Sixteen Variants of a Minibinder Against an Acyl Carrier Protein

The target was an acyl carrier protein from Acidobacteriota, possibly shown as a single domain: MTPTQETIRQTLAPMALAPLPDDEEVSLFEAGVLDSFGLLEAIARLETAFGVKVPDADLVPRRFETLGKIERYFESRRSVAAG

The starting binder, a minibinder of 94 residues and the first parent: SEEADGHVDDAYLQSFRKMMRKAADAKKEKLERGELPSRRTLEQFEKLIKLVEILRKLAKKEEIKKAFDELKADLERYAEIARKKVESGEGNAQ

The predicted pose of the binder on its target:
Amino acid sequence: MTPTQETIRQTLAPMALAPLPDDEEVSLFEAGVLDSFGLLEAIARLETAFGVKVPDADLVPRRFETLGKIERYFESRRSVAAG
Amino acid sequence: SEEADGHVDDAYLQSFRKMMRKAADAKKEKLERGELPSRRTLEQFEKLIKLVEILRKLAKKEEIKKAFDELKADLERYAEIARKKVESGEGNAQ
């Protein structure tokens, strides 16, 4: 498990409505981990954890639907900031 | 890629809208039962309204855009009810 994925899981676990899936490609909405209000709270907590802002243009729920997609998104934000 | 990760179609938007409606109606029901909202509640409504606006722009079919407009109108009404309760409760606490 990458450090980014560890951070994501640590950030989301306290607010999860159901156990976080081991499979990074499982829909967090279908698994009942998040609802629509939970998504917005999850994004806010992830912004704090990673020290980045998610612009409105990126606020598409499918982009944050799985732990794998969330990891890919925030890794790309770190790569841009680091470069 | 990240761009593929964010791809949505009208079927996805309809499914997500139904989930948003269910969550919104649950919040409305709590307000009607007399549960006291907080400033956090108002922030949550604001964020959800913003999300509805974003998703509406992604919808292709007019019927789906209209369904998001109806959801937004309801969320604005629920937020106003919650706002009045927060203002009344804060005035009473002061």

Every structure and every effect described here was computed by a prediction model, and none of it has been confirmed by experiment.

1. The first variant carried H7E/M19K. Following H7E/M19K, the complex with the target was predicted to be about equally stable, so the parent stayed. His7 sat in a loop of the binder, where its backbone hydrogen-bonded to the target's Arg62; Glu7 kept only a marginal contact there. Met19, on the binder's second helix, had rested against the target's Phe29, and Lys19 instead formed a salt bridge with the target's Glu30. Elsewhere, the binder's Tyr12 gained the target's Pro61, while the binder's Asp5 lost its salt bridge with the target's Arg72 and its Lys47 lost the target's Leu40. The new charge pair may have made up for what was lost, but with two replacements together the shares could not be separated.

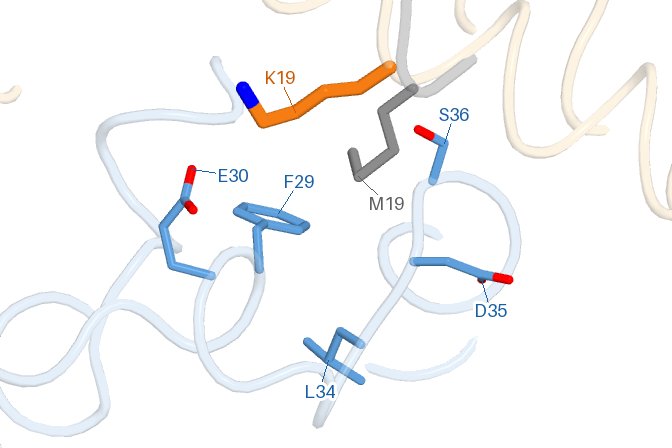
Close-up of M19K, with the old side chain in gray, the new one in orange and the target's Phe29, Glu30, Leu34, Asp35 and Ser36 in blue. Throughout, dashed lines are the polar contacts of just the one model drawn; the discussion ignores those that don't recur across predictions.

2. The second variant carried L55Y. Adding L55Y to the binder was predicted to make binding weaker, and the parent stayed. Leu55, on the binder's third helix, had sat against the target's Pro61. Tyr55 held that contact, and its side chain added a hydrogen bond to the backbone of the target's Leu59. The binder's Leu51 also reached the target's Leu59, but its Leu48 lost the target's Ser36, and its Asp5 again lost the salt bridge with the target's Arg72. That salt bridge had also gone in the first variant, which held level, so its loss was a poor explanation by itself. Perhaps the bulkier, more polar side chain suited this greasy spot less well than leucine; the contacts did not settle it.

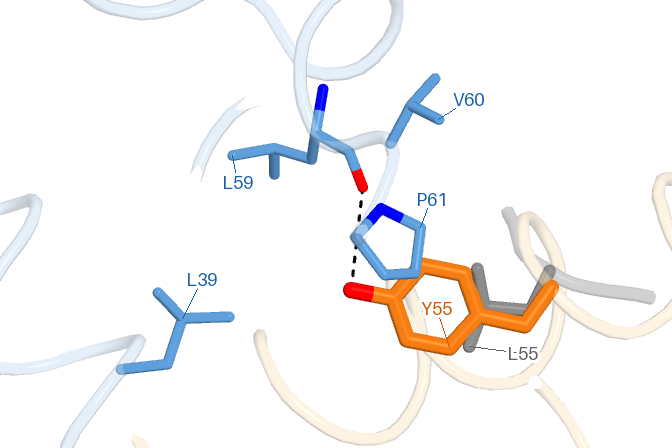
Close-up of L55Y, with the target's Leu39, Leu59, Val60 and Pro61 drawn.

3. The third variant carried M20N. M20N against the parent, on predicted binding: a large advantage to the parent, which stayed. Met20, on the binder's second helix, lay against the target's Ser36. Asn20 stayed beside that serine and even gained a hydrogen bond to it. The binder's Tyr12 picked up the target's Pro61, and its Leu51 the target's Leu39. On contacts alone this looked like a gain, so the list did not explain the drop. One plausible reason was that asparagine, shorter and more polar, gave up nonpolar bulk that a single hydrogen bond could not replace.

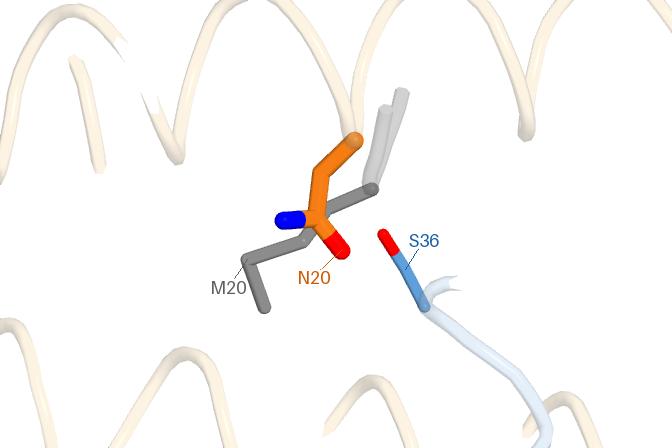
Close-up of M20N, with the target's Ser36 drawn.

4. The fourth variant carried M19F. It was predicted to associate with the target more readily than the parent, and it became the new parent. This was the second replacement tried at position 19. Met19 had touched only the target's Phe29, whereas Phe19 touched Phe29, Asp35 and Ser36 of the target. Next along the same helix, the binder's Ala23 also gained the target's Asp35. The likely reason was size: the larger aromatic side chain covered more of the target while still offering a nonpolar face to Phe29.

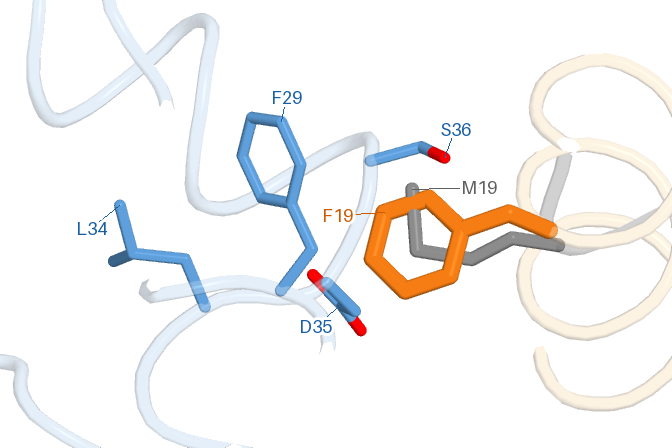
Close-up of M19F, with the target's Phe29, Leu34, Asp35 and Ser36 drawn.

5. The fifth variant carried L51F, on top of Phe19. All told, the L51F variant was predicted to bind the target much more strongly, and it became the parent. Leu51, on the binder's third helix, had rested against the target's Pro61 alone. Phe51 kept Pro61 and added Leu39, Leu40 and Leu59, all nonpolar residues of the target. Around it, the binder's Tyr12 gained contact with the target's Pro61 and a side-chain hydrogen bond to its Glu65, and the binder's Phe16 gained the target's Leu39. A broad aromatic ring among several greasy side chains probably buried more nonpolar surface than leucine had.

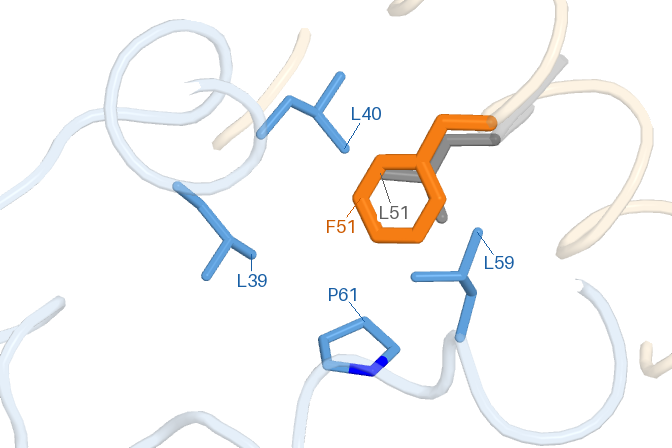
Close-up of L51F, with the target's Leu39, Leu40, Leu59 and Pro61 drawn.

6. The sixth variant carried E2D/L48Q. Following E2D/L48Q, the complex with the target was predicted to be more stable, and the variant became the parent. Glu2, on the binder's first helix, had no lasting contact with the target in that parent; Asp2 formed a salt bridge with the target's Arg63 and lay against its Tyr73. Leu48, on the binder's third helix, had touched the target's Ser36, Phe37 and Leu40. Gln48 gave up Leu40 but kept the other two, and its side chain hydrogen-bonded to Ser36, both to the backbone and to the serine side chain. Either replacement could have helped, since one added a charge pair and the other polar bonds to a polar residue. The pair was tested only together, so neither could take the credit.

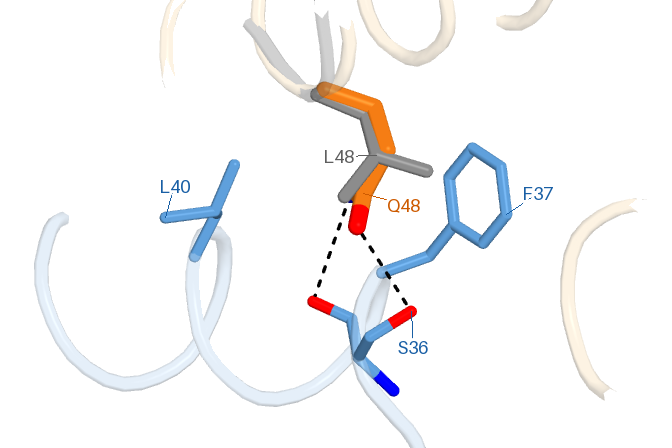
Close-up of L48Q, with the target's Ser36, Phe37 and Leu40 drawn.

7. The seventh variant carried F51Y. Adding F51Y to the binder was predicted to make almost no difference to binding, and the parent stayed. Phe51 had touched the target's Leu39, Leu40, Leu59 and Pro61. Tyr51 kept the three leucines, lost Pro61 and gained a side-chain hydrogen bond to the backbone of Leu59. The aromatic ring was still there, and the new polar bond may have roughly paid for the lost proline contact.

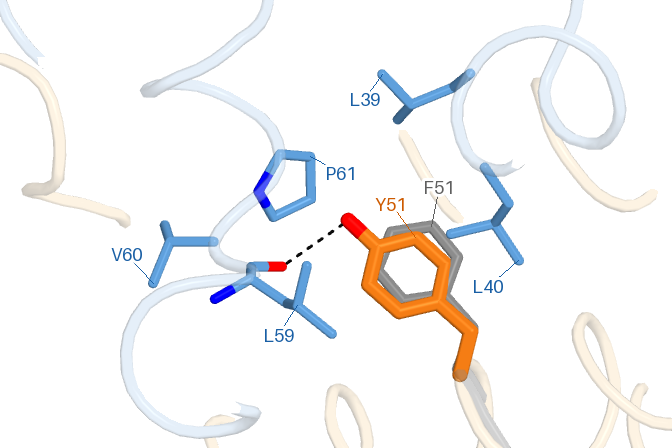
Close-up of F51Y, with the target's Leu39, Leu40, Leu59, Val60 and Pro61 drawn.

8. The eighth variant carried D5Q/F16N. D5Q/F16N against the parent, on predicted binding: a large advantage to the parent, which stayed. Asp5, on the binder's first helix, had paired with the target's Arg72 and lain against its Lys69; Gln5, which has no charge, held no steady contact. Phe16, on the binder's second helix, had touched the target's Phe29, Leu39 and Pro61, and Asn16 kept only Pro61. The binder's Asp2 also lost Arg63 and Tyr73 of the target, and its His7 lost the backbone hydrogen bond to Arg62. Losing a charge at one site and an aromatic ring at the other probably both hurt, in proportions this variant could not reveal.

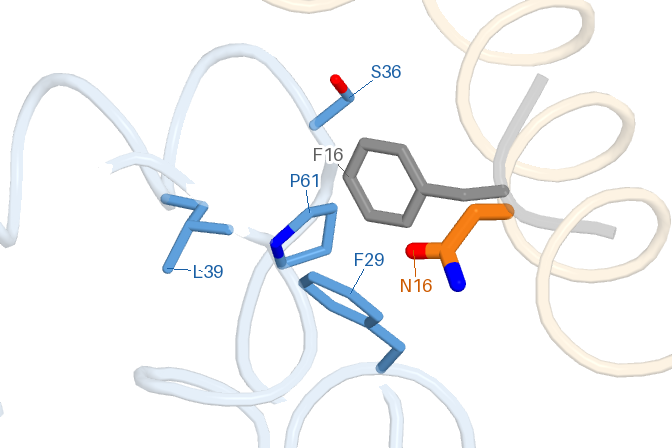
Close-up of F16N, with the target's Phe29, Ser36, Leu39 and Pro61 drawn.

9. The ninth variant carried R40T. It was predicted to associate with the target about as readily as the parent, which stayed. Arg40, on the binder's third helix, had formed a salt bridge with the target's Glu41 but also sat close to the target's Arg45, which has the same charge. Thr40 held no steady contact at all. Attraction to one neighbor and repulsion from the other may have nearly cancelled, so that little was lost with the arginine.

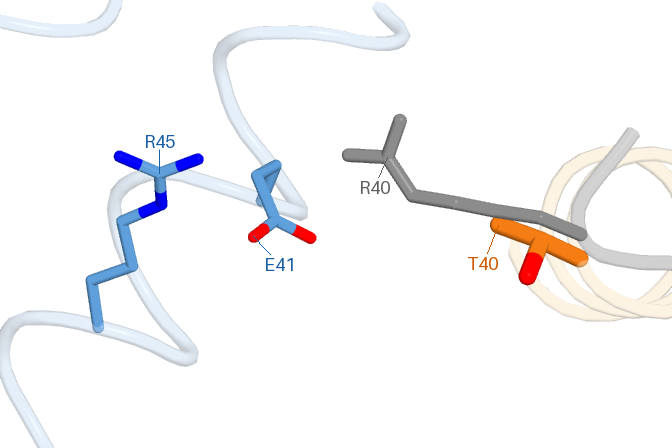
Close-up of R40T, with the target's Glu41 and Arg45 drawn.

10. The tenth variant carried F51I. All told, the F51I variant was predicted to bind the target far more weakly, and the parent stayed. Of the four target residues that Phe51 had touched, Ile51 kept only Leu40. There were scattered gains: the binder's Asp5 made a backbone hydrogen bond to the target's Lys69, its Val8 met Arg62, and its Lys47 met Leu40. Against these, the binder's Asp2 lost Arg63 and Tyr73 of the target, and its Val8 lost Val60. Isoleucine is nonpolar too, so greasiness alone was evidently not enough; the smaller side chain, without a ring, probably left much of the target's leucine cluster uncovered.

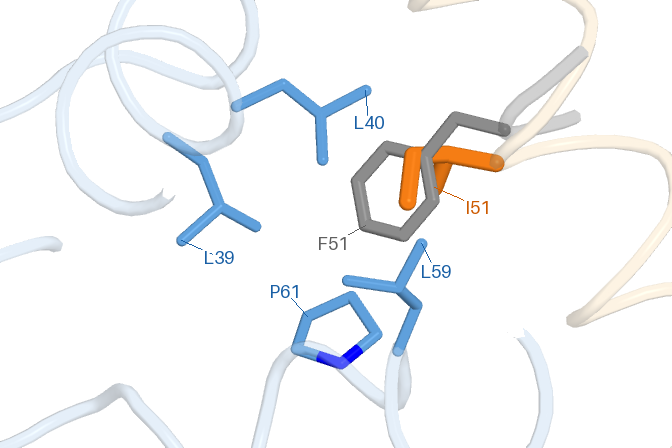
Close-up of F51I, with the target's Leu39, Leu40, Leu59 and Pro61 drawn.

11. The eleventh variant carried F45W. Following F45W, the complex with the target was predicted to be far less stable, and the parent stayed. Phe45, on the binder's third helix, had sat against the target's Phe37, and Trp45 did the same. The binder's Phe16 exchanged the target's Leu39 for Ser36, and its Asp2 lost Arg63 and Tyr73. These shifts seemed small beside the size of the drop. Tryptophan is larger than phenylalanine and may have been too big for the space, but the contacts did not show that directly.

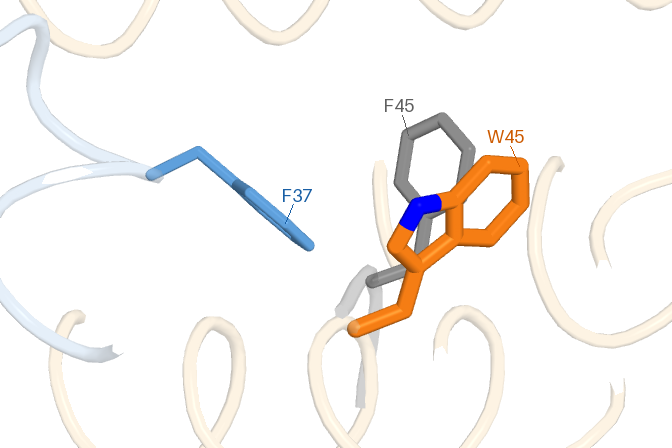
Close-up of F45W, with the target's Phe37 drawn.

12. The twelfth variant carried H7E, now by itself. Adding H7E to the binder was predicted to leave binding much as it was, and the parent stayed. The hydrogen bond from this loop residue to the target's Arg62 came from the binder's backbone, and Glu7 kept it. The binder's Asp5 gained a salt bridge with the target's Lys69, while its Asp2 lost Arg63 and Tyr73. Since the bond did not use the side chain, a change of side chain here probably mattered little.

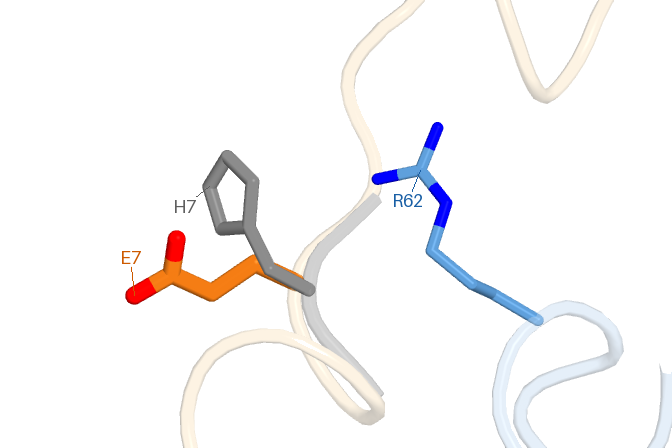
Close-up of H7E, with the target's Arg62 drawn.

13. The thirteenth variant carried F16M/Q48L. F16M/Q48L against the parent, on predicted binding: a large advantage to the parent, which stayed. Met16 kept the target's Phe29 and Pro61 but lost its Leu39. Leu48 still touched the target's Ser36 and Phe37, but without the hydrogen bonds that Gln48 had made to Ser36. The binder's Asp2 lost Arg63 and Tyr73 of the target, and its Asp5 lost Lys69. A missing ring and missing polar bonds were both reasonable suspects, and the paired test left them tied together.

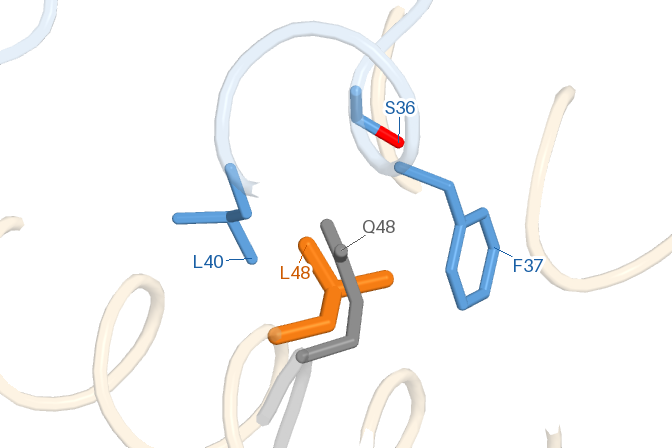
Close-up of Q48L, with the target's Ser36, Phe37 and Leu40 drawn.

14. The fourteenth variant carried K27S/K50F. It was predicted to associate with the target less readily than the parent, which stayed. Lys27, on the binder's second helix, had lain along the target's Phe37, and the much shorter Ser27 hardly reached it. Lys50, on the third helix, had formed a salt bridge with the target's Asp56; Phe50 touched Asp56 and Leu59 but had no charge to offer. The binder's Arg40 also lost its salt bridge with the target's Glu41, a loss that had cost little in the R40T variant. Giving up a positive charge beside an aspartate was a likely part of the cost, though K27S may have shared in it.

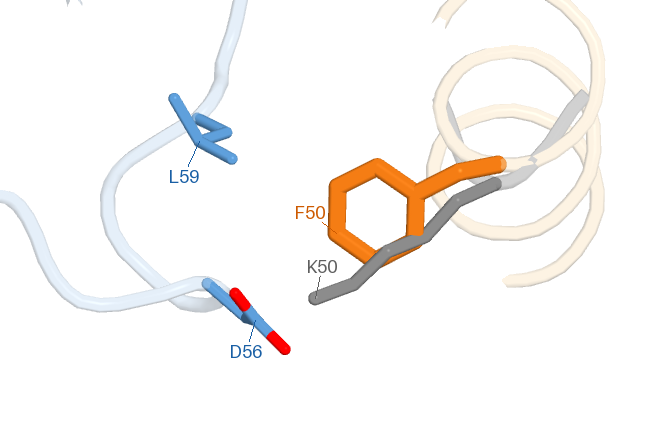
Close-up of K50F, with the target's Asp56 and Leu59 drawn.

15. The fifteenth variant carried D5E. All told, the D5E variant was predicted to bind the target no differently, to within a small margin, and the parent stayed. Glu5 kept the salt bridge with the target's Arg72 but lost the contact with Lys69. The binder's Asp2 lost Arg63 and Tyr73 as well. The negative charge at position 5 survived the change, which may be why so little shifted.

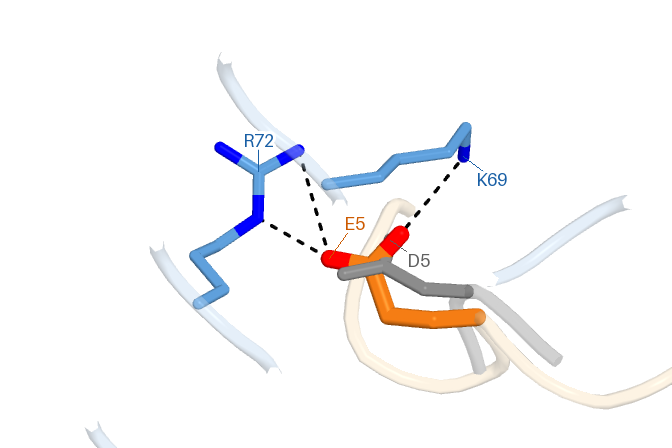
Close-up of D5E, with the target's Lys69 and Arg72 drawn.

16. The sixteenth variant carried A24K. Following A24K, the complex with the target was predicted to be about equally stable, and the parent stayed. Ala24, on the binder's second helix, had only grazed the target's Phe37, and Lys24 did no more. A position with so little contact probably had little to lose or gain.

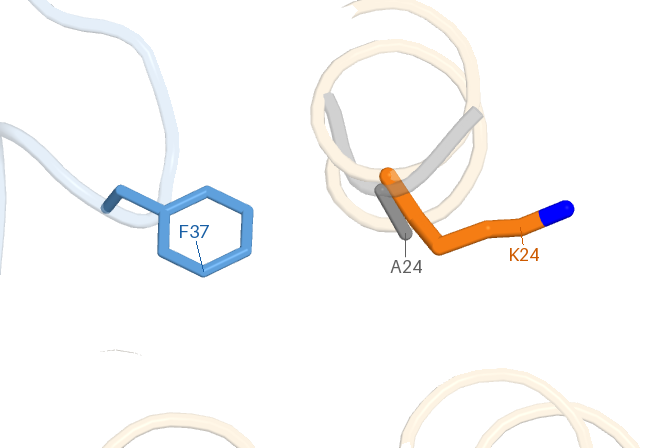
Close-up of A24K, with the target's Phe37 drawn.

That left the sixth variant as the best of the series, carrying E2D, M19F, L48Q and L51F, and predicted to bind far more strongly than the starting binder: SDEADGHVDDAYLQSFRKFMRKAADAKKEKLERGELPSRRTLEQFEKQIKFVEILRKLAKKEEIKKAFDELKADLERYAEIARKKVESGEGNAQ

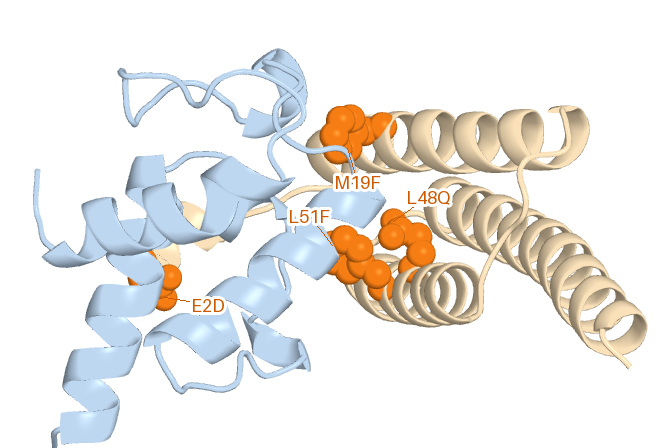
The whole final complex, with the target in pale blue, the binder in pale orange and the side chains that differ from the start as orange spheres.

What did this target want from a binder? Above all, the predictions favored an aromatic ring at binder position 51, set among the target's Leu39, Leu40, Leu59 and Pro61. Phenylalanine and tyrosine came out level there, leucine well behind phenylalanine, and isoleucine far behind it. At position 19, phenylalanine was favored over methionine beside the target's Phe29, while lysine had only held level, and only alongside H7E.

The rest of the nonpolar face was less forgiving. The predictions favored methionine over asparagine at position 20, leucine over tyrosine at 55, and phenylalanine over tryptophan at 45, so extra polarity or extra bulk was best avoided at those sites. Phenylalanine at 16 also looked valuable, but both of its replacements were tested alongside another change.

Around that face, charge and polarity were the things to match. An acidic residue at position 5 suited the target's Arg72, with aspartate and glutamate about equal; the uncharged glutamine was tried only together with F16N. Lysine at 50 faced the target's Asp56, and losing it together with Lys27 was unfavorable. Glutamine at 48, bonded to the target's Ser36, was on the better side of both comparisons, yet never by itself. Aspartate at 2 was less certain still, because its contacts vanished in two variants that held level.

Positions 7, 24 and 40 tolerated the changes tried, which makes them reasonable places to adjust other properties. The broader lesson was that adding a hydrogen bond did not reliably help: the predictions favored filling the greasy center with side chains of the right size first, and matching charges around it second.